Q: The target is a bacterial YheU family protein, and its site is a mostly helical surface next to the N-terminus. The binder is an antibody Fv.

Target sequence: MIIPWDMLEPDTLKQLIEEFVSRDGTDNGYDESMESKVEKISHQLKTGDLIVVFDPIMDSSNIISKQQAEEIYNNS

Starting Fv: VH: EVQLVQSGAEVKKPGESLRISCKGSGYTFTDYEIEWVRQMPGKGLEWMGDISSSGSYLTYSPSFQGHVTISADKSISTAYLQWSSLKASDTAMYYCARTDIIRGDFFDYWGQGTLVTVSS VL: DIVMTQTPLSLPVTPGEPASISCKSSQSLLPEYSINQQLTWYLQKPGQSPQLLIYWASNRASGVPDRFSGSGSGTDFTLKISRVEAEDVGVYYCQNTRESPFTFGQGTKLEIK

Co-folded model of the target and the binder:
């Protein structure tokens, strides 16, 4: 289920963003710092381009794109 | 203690260049973005733009796009606001402020201001 | 751009009496997928830098006396001072902190009459 990103405690949100950045593993051909990646993800959460979701069955949170969230909840 | 210390007052002539600075201390500079705000004499506050500490996220107000340049050097915890060619209408007080990348875009600490006077 | 409109622009007050300032935005300040209203209040005392008073419409910043309170949602917001003191004089600004450009209201000058 979708949850507001700003409902999370700041430290919890920071951890979730850092996990997302680390799991993404993507570099775009540059040595982009963890700080730069966190900055970009934080702004995407604020704009709603990235969305926090919680799976109550798995008891876990994740960050997915708005497009992925629309696909999930439009098909469910 | 959290401080944003800005460079000193400037008196300039139209057409001259200028760079003013905002140095953060007492906090982790890379956890915050720096905002720039103009206040013309006797007028209200105008948001000019912001920059992340790495420089990777940089936004300008449409009113200031192309008129000023915002930059940052995280190695010295400093953000800059600069003009390549000042106009008399640039006479104003300029403030920097910070925002927490995680918590949101409210400006919790402000610099003391830099007065820029541009006159013939 | 989100337009922020403050009323009144000038607010003469007798010390010890309440004051109220309205701020209206041209668009909702509650972002999609968020719970916090992105409306911020500042006070600029004479000769000073602005200082944060209220963030997220109703949260007092550290060190702000509890006589200051913020309320509202969507597009309509209010700052209240329950008992005005002499040190409260200055210009009050609301600000859109939802999205760039982070526009300010025109300011409300609070004066002792």
């Amino acid at each position: 289920m979708i949850i507001p990103w700003d409902m999370l405690e700041p430290d919890t949100l920071k951890q979730l963003i850092e996990e997302f950045v680390s799991r993404d593993g993507t570099d775009n051909g540059y040595d982009e710092s963890m700080e730069s990646k966190v900055e970009k993800i934080s702004h995407q959460l604020k704009t709603g381009d990235l969305i926090v979701v919680f799976d109550p069955i798995m008891d876990s949170s994740n960050i997915i794109s708005k497009q992925q969230a629309e696909e999930i909840y439009n098909n469910s | 203690e959290v401080q944003l210390v800005q460079s000193g007052a400037e008196v300039k002539k139209p057409g001259e260049s200028l760079r003013i600075s905002c140095k953060g201390s007492g906090y982790t500079f890379t956890d915050y973005e720096i905002e720039w705000v103009r206040q013309m004499p006797g007028k209200g506050l105008e948001w000019m733009g912001d920059i992340s500490s790495s420089g990777s996220y940089l936004t300008y107000s449409p009113s200031f796009q192309g008129h000023v340049t915002i930059s940052a050097d995280k190695s010295i915890s400093t953000a800059y606001l600069q003009w390549s060619s000042l106009k008399a209408s640039d006479t104003a007080m300029y403030y920097c402020a910070r925002t927490d990348i995680i918590r949101g875009d409210f400006f919790d600490y402000w610099g003391q201001g830099t007065l820029v006077t541009v006159s013939s | 751009d989100i337009v922020m409109t403050q009323t009144p622009l000038s607010l003469p007050v007798t010390p010890g009496e309440p004051a109220s300032i309205s701020c209206k935005s041209s668009q909702s300040l509650l972002p999609e997928y968020s719970i916090n209203q992105q409306l911020t209040w500042y006070l600029q005392k004479p000769g000073q830098s602005p200082q944060l008073l209220i963030y997220w419409a109703s949260n007092r910043a550290s060190g702000v006396p509890d006589r200051f309170s913020g309320s509202g949602s969507g597009t309509d917001f209010t700052l209240k001072i329950s008992r005005v003191e002499a040190e409260d004089v200055g210009v009050y600004y609301c600000q859109n902190t939802r999205e760039s450009p982070f526009t300010f209201g025109q300011g409300t000058k609070l004066e002792i009459k």

How do they meet?

A: All structures and outcomes here are computed predictions, not measurements. H: and L: mark the binder's heavy and light chains, each numbered sequentially; unprefixed residues are the target's. CDR-H2 gathers around E39, CDR-H3 stretches from P10 to K46, and CDR-L1 lies along I2 to M7.

Q: What does L:I35V do in CDR-L1?

A: It ranks about the same, so the start remains the working design. Valine stops packing on D6 but keeps its backbone hydrogen bond there and still touches P4 and M7, suggesting the extra carbon is dispensable.

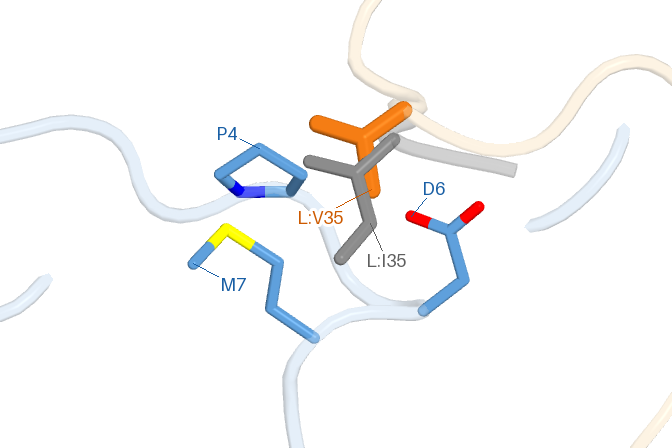
L:I35V beside P4, D6 and M7, with the old side chain gray, the new one orange and target residues blue. Dashes in these pictures mark polar contacts in a single prediction; the discussion ignores those that don't recur across predictions.

Q: And H:I102F, in CDR-H3?

A: This mutant ranks higher and becomes the working design. Isoleucine touches P10, L13 and K14; phenylalanine also reaches I17 and V38. The ring probably fills this largely hydrophobic patch better, though hydrogen bonds elsewhere shift too.

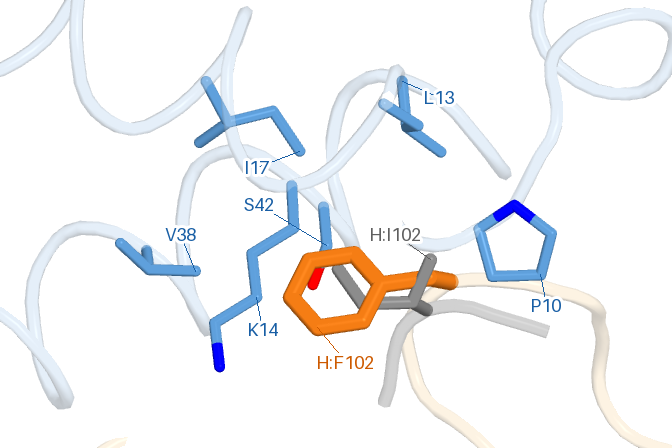
H:I102F among P10, L13, K14, I17, V38 and S42.

Q: What about H:D31K, H:S52K, H:I101N and H:G104Y together?

A: They are predicted to destabilize the complex greatly and are dropped. H:K31 loses aspartate's salt bridge to K14, itself positive. H:N101 gains a hydrogen bond to E39 but releases S42 and K46, while H:K52 and H:S53 stop hydrogen bonding to E39. H:Y104 only grazes K46. No single change can be blamed.

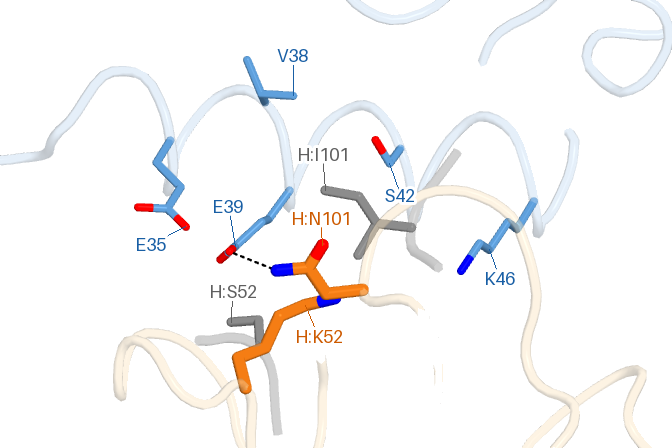
H:I101N and H:S52K near E39, S42 and K46.

Q: How do H:G55H, H:S56R, H:Y57E and H:G104N fare?

A: They come out far behind in the prediction. H:R56 loses serine's contacts with S36, E39 and K40, and H:E57 gives up tyrosine's hold on H43. Neither replacement for glycine finds a firm contact. CDR-H2 seems to loosen around E39, and none of these changes stays.

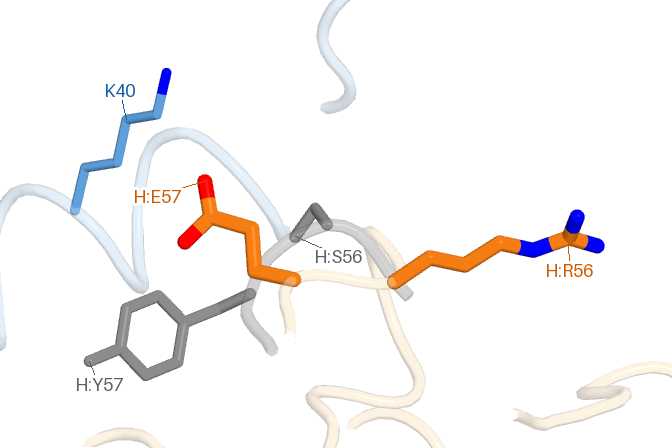
H:S56R and H:Y57E near K40, with the old binder laid onto the new pose.

Q: Take H:S54T, H:Y57N, H:I101L and L:I35V.

A: The combination is predicted to improve binding, and all four enter the working design. H:T54 keeps serine's hydrogen bonds to E39 and adds packing on E35 and E39. H:N57 trades a hydrogen bond to H43 for one to the E39 backbone. H:L101 gains a backbone bond to S42. L:I35V was neutral earlier, so the heavy chain probably accounts for the gain, though no one change can be credited.

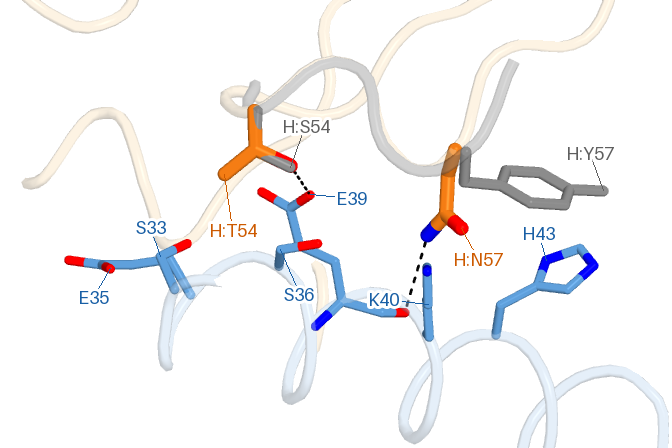
H:S54T and H:Y57N beside E35, S36, E39 and H43.

Q: What happens with H:D31F, H:S52Y, H:D105Q and L:Y33L?

A: This mutant is much less likely to bind, by the model, and is set aside. Removing the aspartates costs the salt bridges to K14 and K46. Bulky H:Y52 reaches E35, but both it and H:S53 lose hydrogen bonds to E39, and L:L33 no longer touches K66. Any of these could contribute.

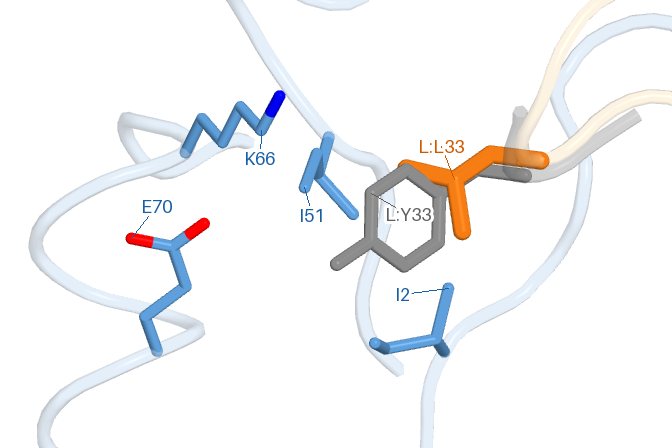
L:Y33L near I2, I51, K66 and E70.

Q: And H:N57L?

A: The ranking hardly moves, so asparagine stays. Leucine gives up the hydrogen bond to the E39 backbone but packs on K40 as well as E39 and H43. That bond appears replaceable.

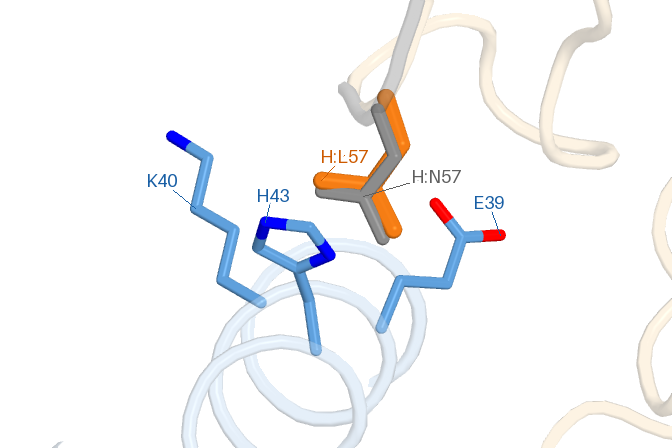
H:N57L against E39, K40 and H43.

Q: What about H:T30Q, in CDR-H1?

A: It comes out level in the prediction and is not kept. Glutamine rests on E35 as threonine does, gaining nothing from its length.

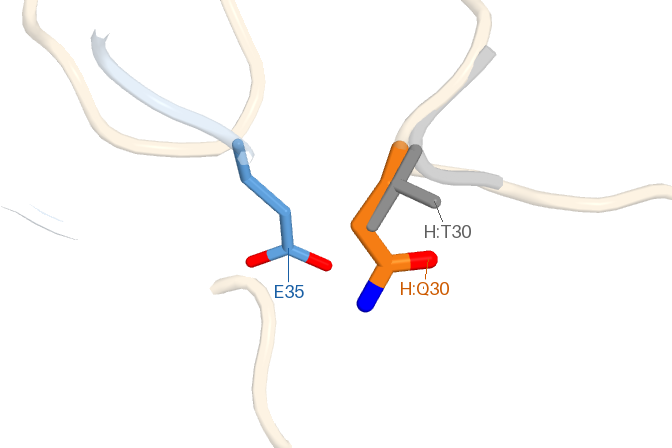
H:T30Q beside E35.

Q: How does L:Y33F compare?

A: Predicted binding is essentially unchanged, and tyrosine remains. Both rings lie against I2, I51 and K66, so the hydroxyl seems to matter little.

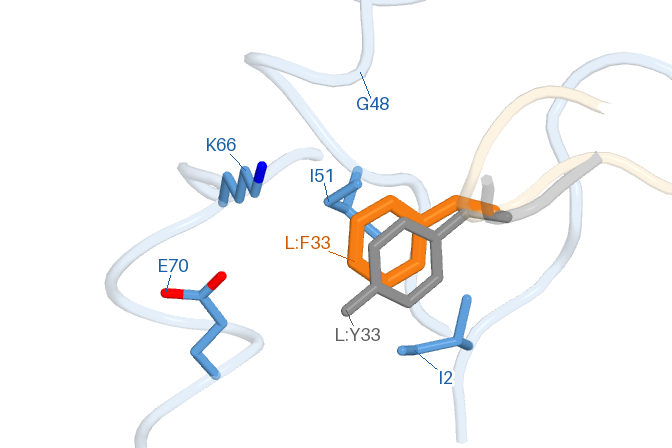
L:Y33F among I2, I51, K66 and E70.

Q: Next door, L:S34H?

A: It ranks about equally, so serine stays. Where serine only brushes the target, histidine hydrogen bonds to W5 and packs on W5 and D6. Added contacts need not bring a predicted gain.

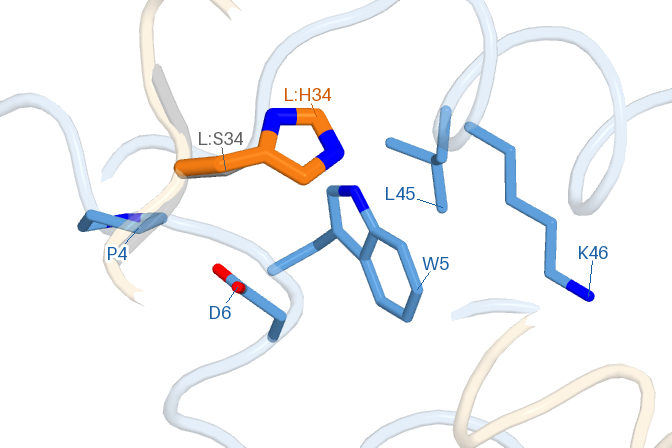
L:S34H beside P4, W5 and D6.

Q: What does H:T54R do?

A: It is predicted to impair binding, and threonine is retained. Arginine reaches S33 and keeps the backbone bond to E39, but loses the side-chain one. Despite the acidic surroundings, no salt bridge forms; a short hydroxyl side chain probably suits E39 better.

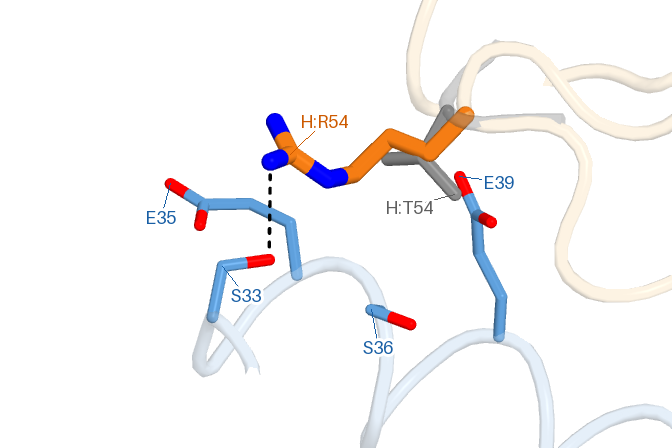
H:T54R near S33, E35, S36 and E39.

Q: And H:R103G, in CDR-H3?

A: It comes out ahead in the prediction and joins the working design. Arginine's packing on P10 goes, while glycine's backbone hydrogen bonds to K46. H:D100 now touches P10, and L:W56 meets D6. Shedding the long side chain may let the loop settle closer.

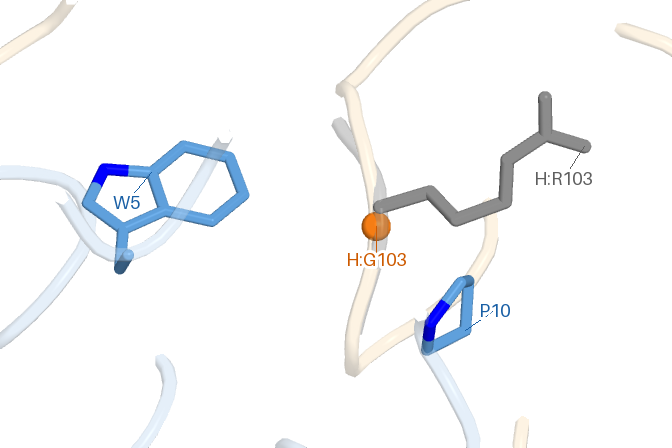
H:R103G near W5 and P10.

Q: What if H:F102I restores the original residue?

A: The mutant ranks far lower, so phenylalanine stays. Isoleucine holds L13, K14 and I17 but loses P10, V38 and S42, and H:L101 loses its backbone bond to S42. This supports the idea that the ring anchors the loop across the patch.

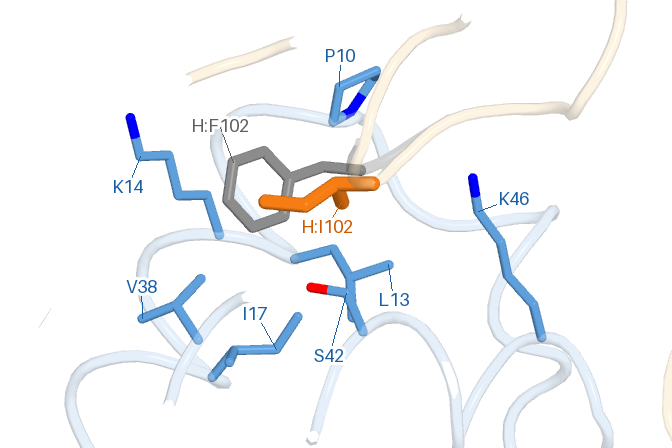
H:F102I among P10, L13, K14, I17, V38 and S42.

Q: Consider H:D100M, L:Y33K, L:N36K and L:W56R.

A: Binding is predicted to be severely impaired, and the set is discarded. K46 loses its bonds to H:100, H:G103 and H:D105, though it gains a salt bridge to H:E33. L:K33 leaves I51, K66 and E70, L:K36 keeps only part of asparagine's hydrogen bonding to D6, and L:R56 loses D6 altogether. Their individual effects cannot be separated.

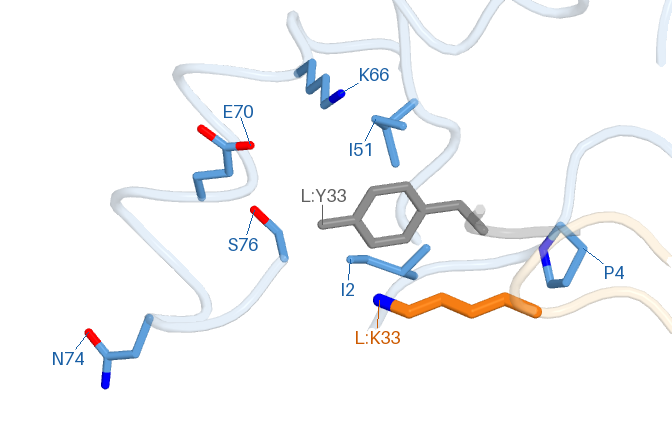
L:Y33K near I2, I51, K66 and E70.

Q: What about H:N57H, H:F102D, L:Y33I and L:V35W?

A: They rank far lower and are not adopted. The model cannot place this binder reliably, so there are no new contacts to read. Putting a charge where H:F102 meets L13, I17 and V38 is a plausible cause, but the other changes may contribute.

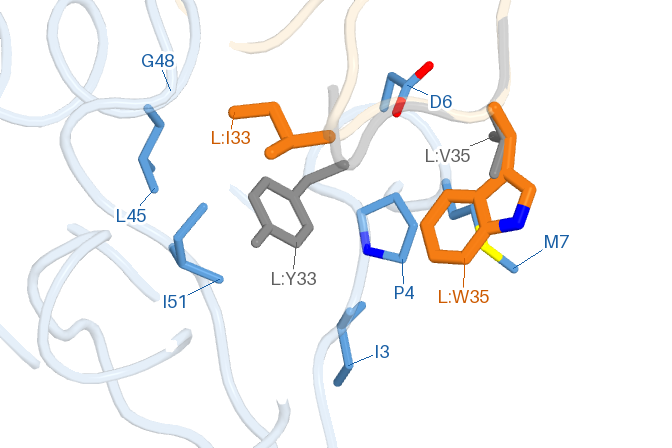
L:Y33I and L:V35W near P4, M7 and I51, with the mutant laid onto the working design's pose.

Q: How does H:L101W fare?

A: It is predicted to destabilize the complex sharply, so leucine stays. Tryptophan keeps the backbone bonds to S42 and K46 but packs on H43 instead of S42. H:S53 and H:T54 lose their backbone bonds to E39, suggesting the ring crowds CDR-H2.

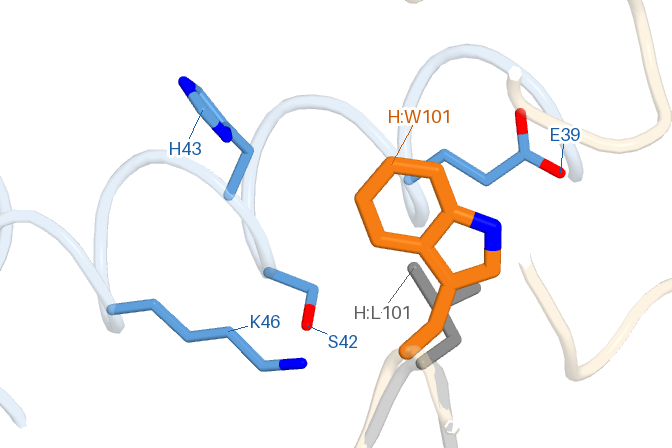
H:L101W beside E39, S42, H43 and K46.

Q: And L:Y33M?

A: It is about as likely to bind, by the model, and the working design stands. Methionine touches only I51, giving up I2, K66 and the hydrogen bond tyrosine now makes to E70. Those contacts apparently carry little weight.

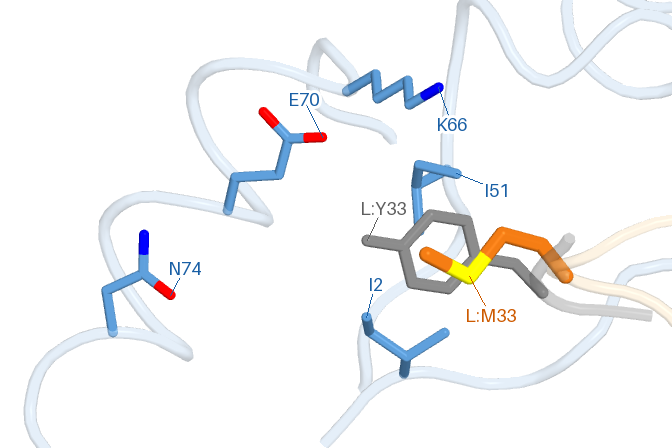
L:Y33M near I2, I51, K66 and E70.

Q: What does H:L101F do?

A: It falls far behind in the prediction and is dropped. Phenylalanine keeps leucine's own contacts, yet H:S53 and H:T54 again lose their backbone bonds to E39. As with tryptophan, the cost seems to lie in disturbing the neighboring loop.

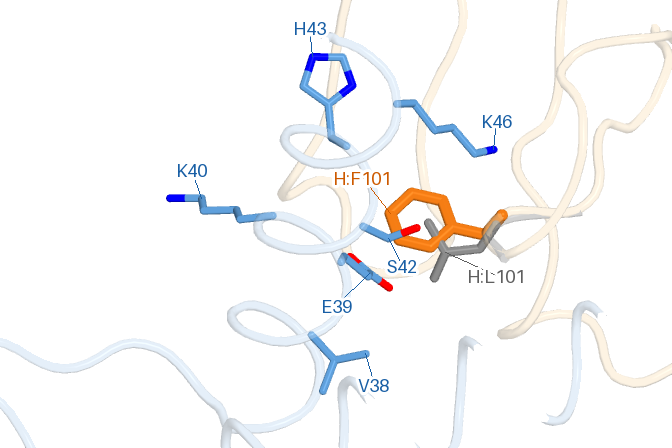
H:L101F beside E39, S42, H43 and K46.

Q: Which design is best overall?

A: The one carrying H:S54T, H:Y57N, H:I101L, H:I102F, H:R103G and L:I35V. It ranks far higher than the start, with a confidently predicted interface.

Final Fv: VH: EVQLVQSGAEVKKPGESLRISCKGSGYTFTDYEIEWVRQMPGKGLEWMGDISSTGSNLTYSPSFQGHVTISADKSISTAYLQWSSLKASDTAMYYCARTDLFGGDFFDYWGQGTLVTVSS VL: DIVMTQTPLSLPVTPGEPASISCKSSQSLLPEYSVNQQLTWYLQKPGQSPQLLIYWASNRASGVPDRFSGSGSGTDFTLKISRVEAEDVGVYYCQNTRESPFTFGQGTKLEIK

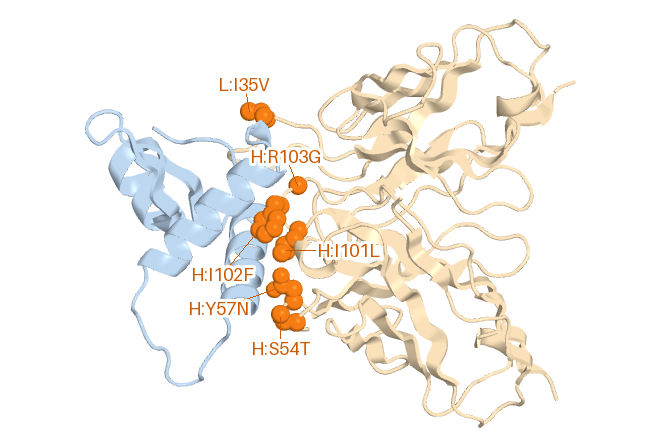
The final complex, with the target pale blue, the binder pale orange and changed side chains as orange spheres.

Q: What does this target want from a binder?

A: The predictions favor an aromatic ring at H:102, spanning P10, L13, K14, I17, V38 and S42. Beside it they favor a moderate aliphatic side chain such as leucine at H:101 and glycine at H:103, with the loop's backbone bonding to S42 and K46. E39 appears best served by small serines and threonine at H:52, H:53, H:54 and H:56.

The best design also keeps H:D31 and H:D105 paired with K14 and K46, and L:N36 bonded to D6, though none is changed alone. H:30, H:57 and L:33 to L:35 tolerate the single changes tried. The predictions argue against rings at H:101, arginine at H:54, a smaller side chain at H:102, and combinations that break the hydrogen bonds around E39 or the salt bridges to the target's lysines.